# An antibody against the helical face of a phage protein

The binder covers a helical surface on a phage protein from the Bacillus cereus group, where aromatic and aliphatic side chains lie among glutamates and lysines. Every structure and binding outcome here is computed, and none has been measured.

Target sequence: MTKSVLTKDLQKKQILAEFLQHCEKKQIEAVQKSDPFMLCNWIKEARLARRELAALYRAKEKHHVRNVHILKGL

Starting antibody Fv: VH: QVQLQQSGPGLVKPSQTLSLTCTVAGGSISGGISYWSWIRQPAGKGLEWIGRIFLSGSTFYNPSLKSRVTISVDTSKNQFSLRLSSVTAEDTAVYYCARGEPDLPSWYLYMDVWGKGTTVTVSS VL: AIRMTQSPSSLSASVGDRVTITCQASQDIDGSLNWYQQKPGKAPKLLIYVASNLYTGVPSRFSGSGFGTDFTFTISSLQPEDIATYYCQQHDYSGATFGQGTKLEIK

Computed backbone of the complex, before any changes:
Amino acid sequence: MTKSVLTKDLQKKQILAEFLQHCEKKQIEAVQKSDPFMLCNWIKEARLARRELAALYRAKEKHHVRNVHILKGL
Amino acid sequence: QVQLQQSGPGLVKPSQTLSLTCTVAGGSISGGISYWSWIRQPAGKGLEWIGRIFLSGSTFYNPSLKSRVTISVDTSKNQFSLRLSSVTAEDTAVYYCARGEPDLPSWYLYMDVWGKGTTVTVSS
Amino acid sequence: AIRMTQSPSSLSASVGDRVTITCQASQDIDGSLNWYQQKPGKAPKLLIYVASNLYTGVPSRFSGSGFGTDFTFTISSLQPEDIATYYCQQHDYSGATFGQGTKLEIK
């Protein structure tokens, strides 16, 4: 099993993944309510969370040269 | 474990900018997905939420204060700050910083760690 | 913006009494409602989060319930140290709104 992040970052990676699922649910809800401000805010939250996740992947990439698939996350 | 240490002046002159800082001890401001918040309370009155900042700089402010409020994070100092511009006597209050945490799986928020408060008086 | 209305604004009760405080939201907030205790001169302290969850270290005599717009906070057997002002708070990603507070005194 290939780890995508440093061991110290596993919990934060999991929380960010769950948060992104929540952001998707809130974006769908905003569309159903015809609420463009809610939709825009949740898109921004998701974008920032993906940026945080990508930073965790880059930290792992720096420290593994032999056994790690290079992951380009956003 | 996580503690919030407030600093900043207790006396501010009208029309100036109130500037307060909250230092996170016993944890990292960037280590999780907390919402770093400011709240105020005029003497003998209720609590008023000012705003919060999340992760990479996502802010949300109380609409009644939005034009005068800036909340920022300095991750190298493990701090977040409040600036409130153009203050008047009506801004006299105790100011609290607080950590907002998400409940999983609901993702609703609650403020589990609070600073001790800074009494700010706006007076000429 | 969401308005939070607490009832009553103040109350007085005896040690051992069951105390109930209510909080009403101006719109459906699901379960995004917290309860805080504030003693004079001190910062607020979290008691109940997301309507009904007891925060760690909080005595079991405190409880909360509700969903939607109507929420209830209960102290099952009032103790002398429970003298405080109690606040409900709606809180989600778009911000927070506190109720006006309920001042609790011991007879």

Heavy- and light-chain residues carry the prefixes H: and L:, target residues carry none, and numbering is sequential along each chain. At the outset, CDR-H1 reaches K12 and I15, CDR-H2 spans F19, E45, L48 and E52, and CDR-H3 and CDR-L3 flank F19. Each mutant is built on, and compared with, the working design, the best so far.

## The CDR-H2 serines and their neighbors

The first mutant combines H:Y35H, at a tyrosine grazing F19 and E45, with H:S58K, at a serine hydrogen-bonded to E45. It is predicted to be strongly deleterious. No reliable pose emerges. Lysine complements glutamate in charge, but may be too long to replace this short-range bond.

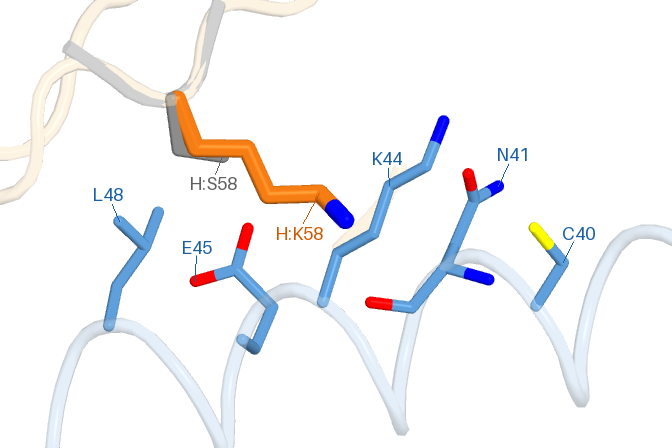
H:S58K overlaid on the working design's pose near N41, K44 and E45, with the old side chain gray, the new one orange and target residues blue. Only one of the repeated predictions is pictured each time, with dashes for its possible hydrogen bonds; some don't hold up in repeat predictions, and the text doesn't count them.

H:S56T changes a serine that touches L48 and hydrogen-bonds to E52, while H:P105S changes a proline with no lasting target contact. The pair is predicted to be beneficial and enters the working design. H:T56 gives up the hydrogen bond but rests against L48 and A49, a nonpolar patch that plausibly suits its extra methyl group. H:S105 makes no consistent contact, though neighboring H:L104 now reaches I15.

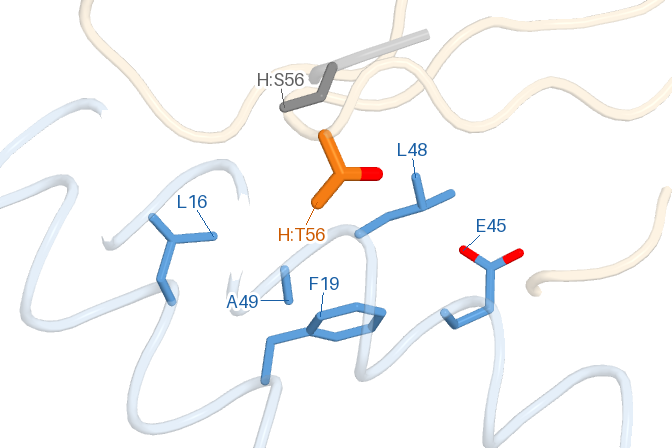
H:S56T near E45, L48 and A49, with the previous binder overlaid on the mutant's pose.

Next come H:L55A, at a leucine now lying against L16, and H:F60I and H:S106R, at residues that brush E45 and H22 respectively. The prediction is strongly deleterious, and the complex cannot be placed with confidence. Alanine probably sacrifices hydrophobic contact with L16, though its companions may contribute.

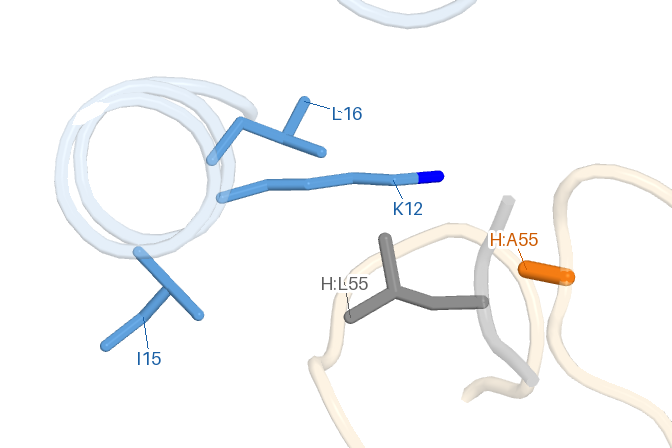
H:L55A overlaid on the working design's pose beside K12, I15 and L16.

H:I33M replaces the isoleucine against I15, and H:S58A removes the hydroxyl bonded to E45. Together they are predicted to be highly deleterious. The pose is uncertain, but alanine cannot supply that hydrogen bond, and flexible methionine may fit less snugly.

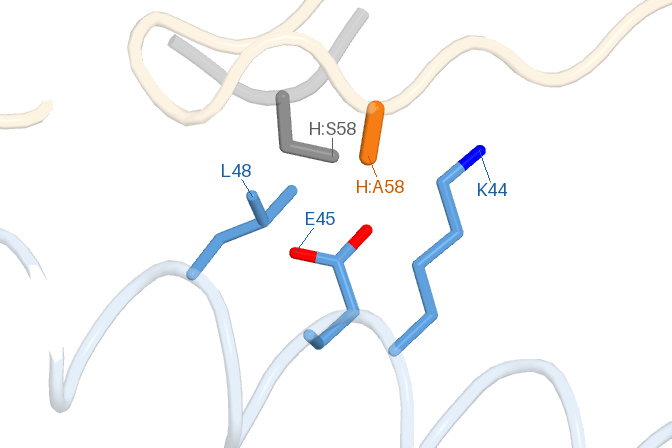
H:S58A beside K44, E45 and L48.

## From L16 to N41

H:L55P alters the leucine against L16, alongside H:S106T at the fringe of H22. This mutant is predicted to be markedly deleterious. H:T106 still only skims H22, while H:P55 holds no contact and H:L104 loses I15. Proline likely lacks leucine's reach and may distort the loop.

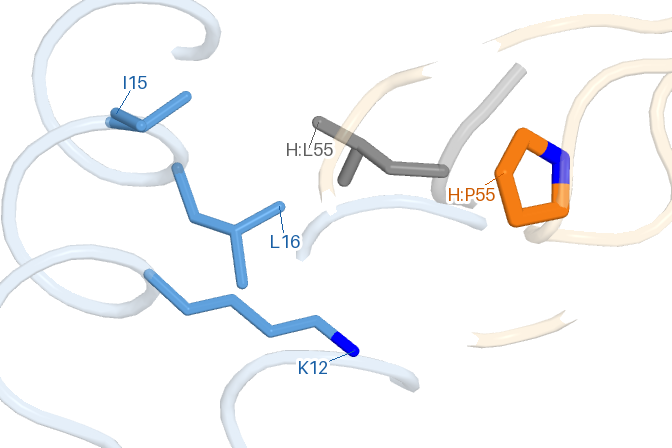
H:L55P beside K12, I15 and L16.

Three positions around E45 change together. H:S58V replaces its serine partner, H:F60W enlarges a ring that grazes it, and L:Y93S removes a tyrosine that hydrogen-bonds to it and touches F19 and W42. The predicted effect is severely deleterious, with no dependable pose. Losing two hydrogen bonds and an aromatic contact is a plausible cause.

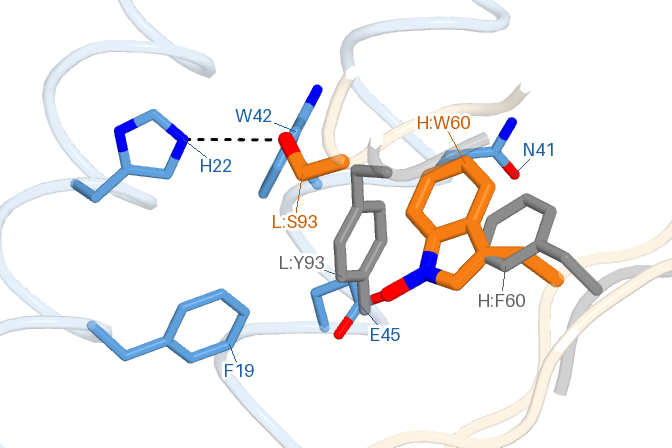
L:Y93S and H:F60W among F19, H22, N41, W42 and E45.

H:S30Q changes a residue making a backbone hydrogen bond to K12, and H:F60K replaces the phenylalanine at the edge of E45. This combination is predicted to be beneficial, and both are carried forward. H:Q30 has no stable contact, but H:K60 hydrogen-bonds to N41, and L:Y93 gains M38 and N41. A flexible hydrogen-bond donor probably suits this polar edge better than a ring.

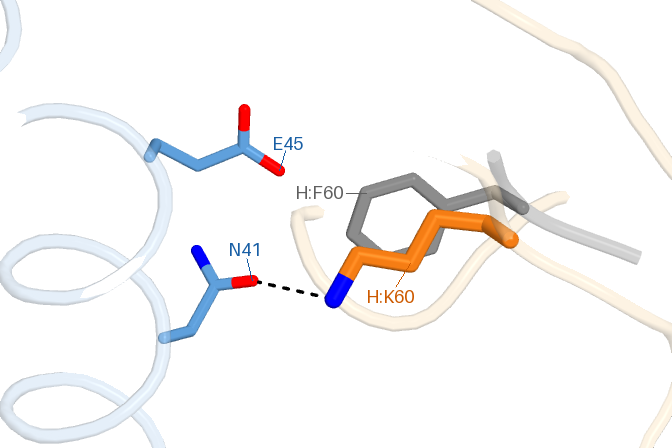
H:F60K beside N41 and E45.

H:G31H adds a side chain where glycine brushes Q11, and H:T56N replaces the threonine against L48 and A49. The pair is predicted to be strongly deleterious. The binder moves: H:H31 meets W42, while H:N56 touches E18 and hydrogen-bonds to Q21. H:W107 loses E18, and L:Y93 loses M38 and N41. The new contacts apparently do not repay those abandoned.

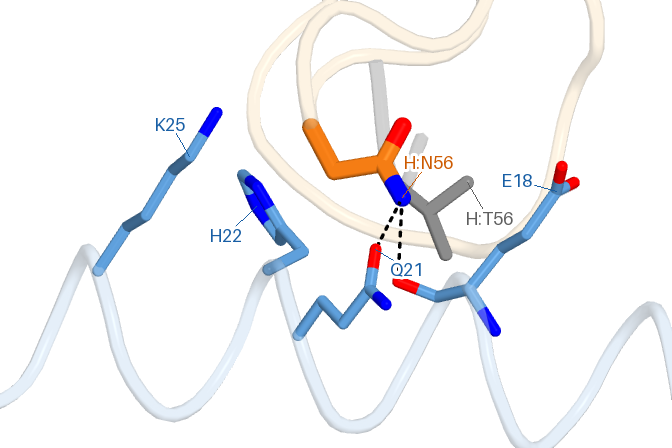
H:T56N near E18, Q21, H22 and K25, with the previous binder overlaid on the mutant's pose.

Arginine enters twice, through H:S58R at the E45 hydrogen bond and L:Y93R at the tyrosine now covering F37, M38, N41 and W42. The result is predicted to be very deleterious. H:R58 forms a salt bridge with E45 and hydrogen bonds to N41, but sits close to positively charged K44. L:R93 touches only F19 and W42, and H:L55 loses L16. Repulsion and lost packing may outweigh the new polar bonds.

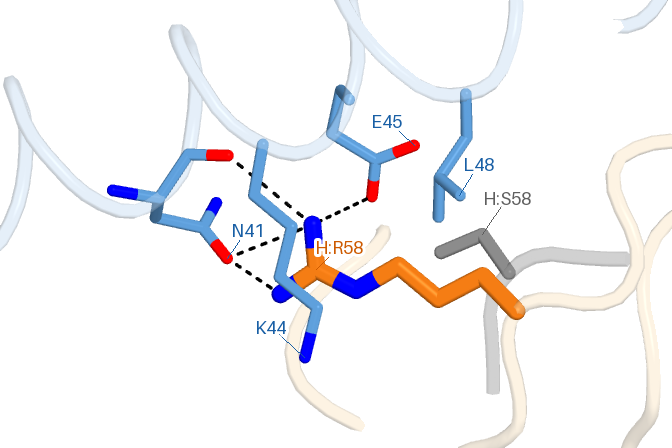
H:S58R among N41, K44, E45 and L48.

## The patch around F19

H:L55N makes the L16 contact polar, while H:W107H shrinks a tryptophan spread over I15, E18, F19 and H22. A strongly deleterious effect is predicted, and no convincing pose results. Asparagine is probably a poor partner for L16, but the histidine's share cannot be separated.

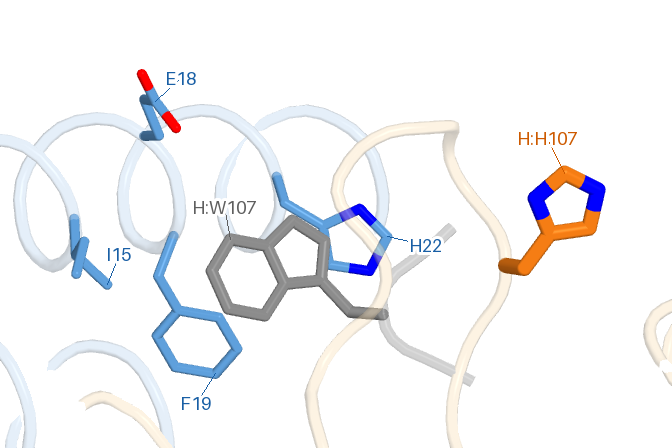
H:W107H overlaid on the working design's pose beside I15, E18, F19 and H22.

H:L55Y puts a ring at the L16 contact, and H:S58T adds a methyl group to the serine bonded to E45. These too are predicted to be highly deleterious. The placement is unreliable. Since threonine keeps a hydroxyl and tyrosine offers nonpolar surface, shape may be the problem.

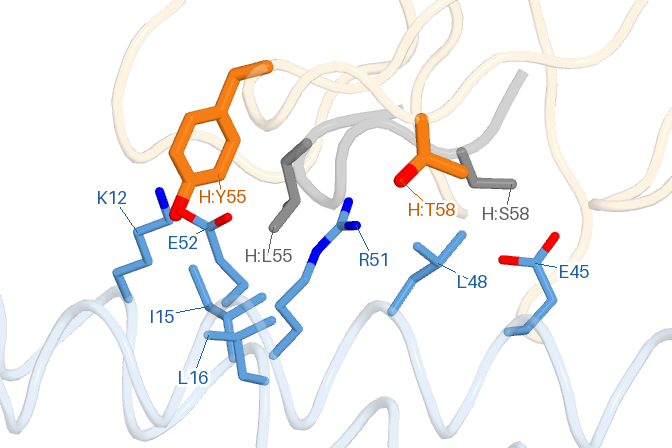
H:L55Y and H:S58T overlaid on the working design's pose near K12, L16, E45 and L48.

H:T56E brings charge to the L48 and A49 contact, H:W107M replaces the tryptophan over F19 and its neighbors, and L:Y93F removes the hydroxyl from the tyrosine against F37, M38, N41 and W42. The trio is predicted to be severely deleterious. In an altered pose, H:E56 has no lasting contact, H:M107 touches Q14, I15 and E18, L:F93 moves to F19 and H22, and H:K60 loses N41. Glutamate may be unwelcome near E45 and E52.

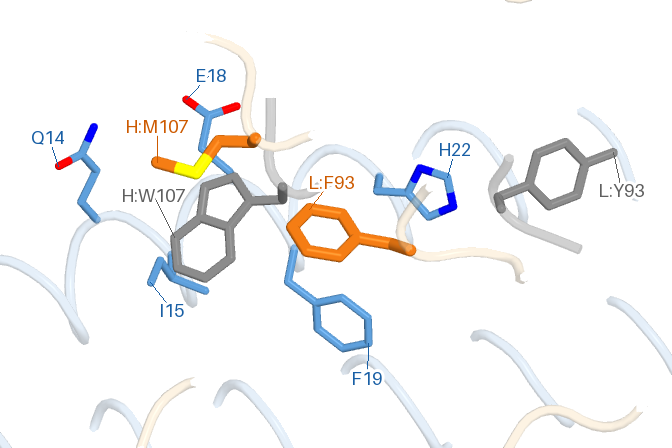
L:Y93F and H:W107M near I15, E18, F19 and H22, with the previous binder overlaid on the mutant's pose.

H:F54Y adds a hydroxyl to the ring against F19, and H:T56V swaps a hydroxyl for a methyl beside L48 and A49. The prediction is strongly deleterious. The binder shifts, H:Y54 only grazes F19, H:V56 disengages, and the bonds from H:S58 to E45 and H:K60 to N41 disappear. Both sites may be sensitive to where polar groups sit.

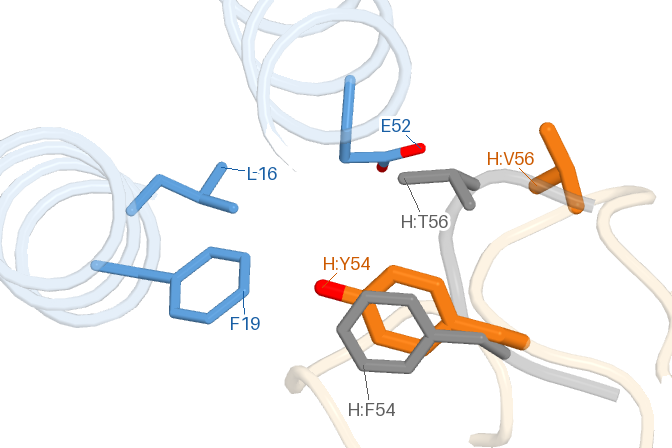
H:T56V and H:F54Y near L16, F19 and E52, with the previous binder overlaid on the mutant's pose.

## The heavy-chain loops along the helices

H:Q30S and H:G100A change residues without steady target contacts, while H:W107T removes the large ring covering I15, E18, F19 and H22. This mutant is predicted to be strongly beneficial and becomes the working design. The pose changes, and H:T107 hydrogen-bonds to K26. H:I33 trades I15 for E18 and F19, and H:S30 and H:L55 touch K12, while H:A100 stays out of contact. Removing the ring may let CDR-H1 settle onto the vacated surface, although no substitution is tested alone.

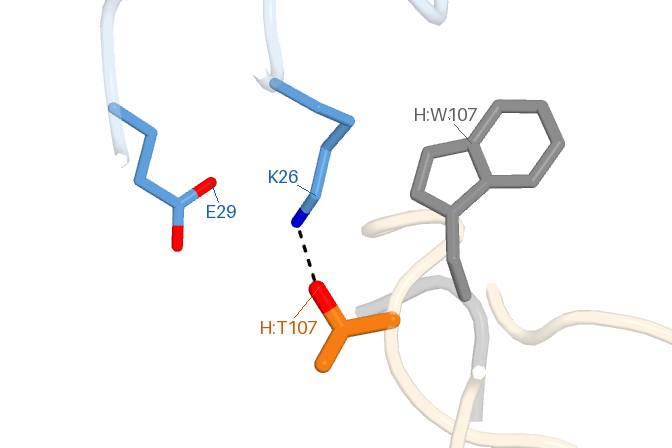
H:W107T near K26 and E29, with the previous binder overlaid on the mutant's pose.

H:T56S and H:T107W restore starting residues, replacing one threonine against L48, A49 and E52 and another bonded to K26. The double reversion is predicted to be markedly deleterious. No trustworthy pose is found, consistent with at least one threonine supporting the new arrangement.

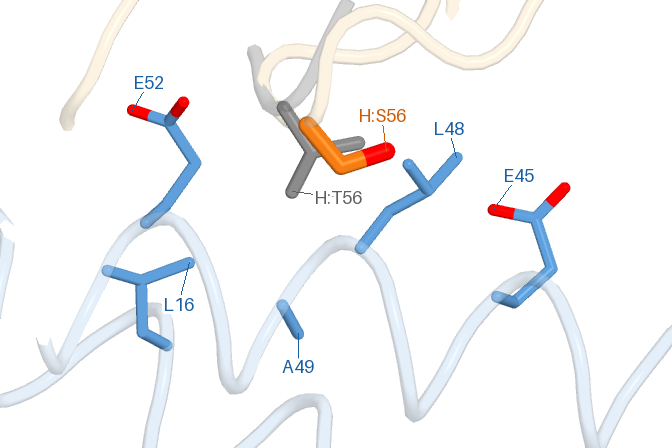
H:T56S overlaid on the working design's pose near L48, A49 and E52.

H:R52S shortens an arginine that began salt-bridged to E45 but now only brushes it, and H:L55K replaces the leucine against K12 and L16. The predicted outcome is strongly deleterious, without a well-defined complex. Lysine could repel K12 while weakening the nonpolar contact with L16.

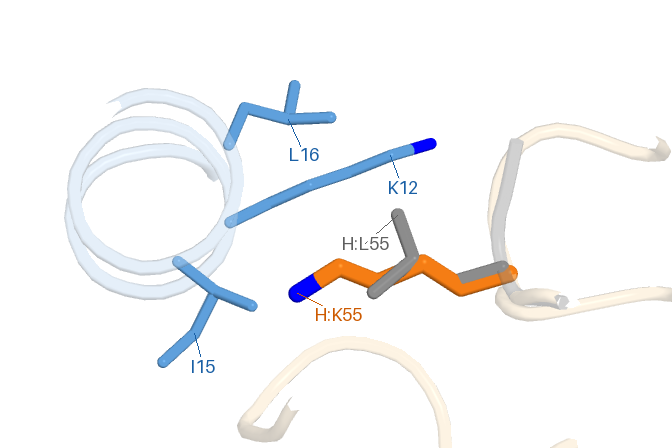
H:L55K overlaid on the working design's pose beside K12, I15 and L16.

## The whole interface

The best design carries H:S56T, H:F60K, H:G100A, H:P105S and H:W107T, with H:S30 restored. Its interface is confidently modelled, and it is predicted to bind far better than the start.

Final design: VH: QVQLQQSGPGLVKPSQTLSLTCTVAGGSISGGISYWSWIRQPAGKGLEWIGRIFLTGSTKYNPSLKSRVTISVDTSKNQFSLRLSSVTAEDTAVYYCARAEPDLSSTYLYMDVWGKGTTVTVSS VL: AIRMTQSPSSLSASVGDRVTITCQASQDIDGSLNWYQQKPGKAPKLLIYVASNLYTGVPSRFSGSGFGTDFTFTISSLQPEDIATYYCQQHDYSGATFGQGTKLEIK

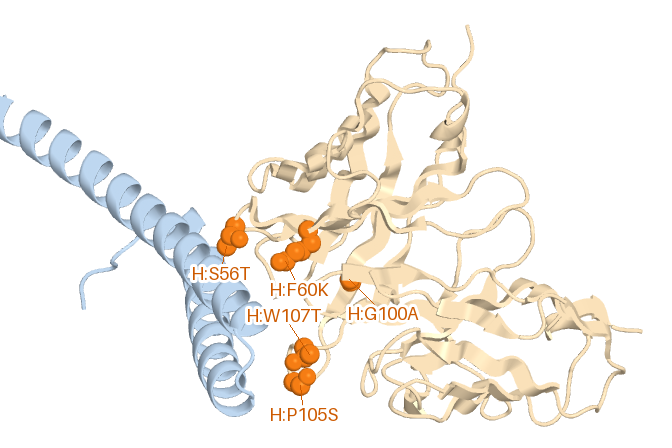
The final complex, with the target pale blue, the binder pale orange and side chains that differ from the start as orange spheres.

The predictions favor nonpolar contact across the first helix: H:F54 on F19, H:I33 on E18 and F19, and H:L55 on K12 and L16, with H:S30 beside K12. They also favor tyrosine at L:Y93 over F37, M38, N41 and W42, and compact H:T56 against L48, A49 and E52. Hydrogen bonds complete the interface, from small H:S58 to E45, long H:K60 to N41, and H:T107 and the H:S105 backbone to K26.

Because substitutions always came in groups, individual preferences remain inferences. Still, every mutant replacing H:L55, H:S58, H:T56 or L:Y93 is predicted to be deleterious. The predictions argue against altering those residues, placing like charges near K12, K44 or E52, or returning bulk to H:T107 in this pose.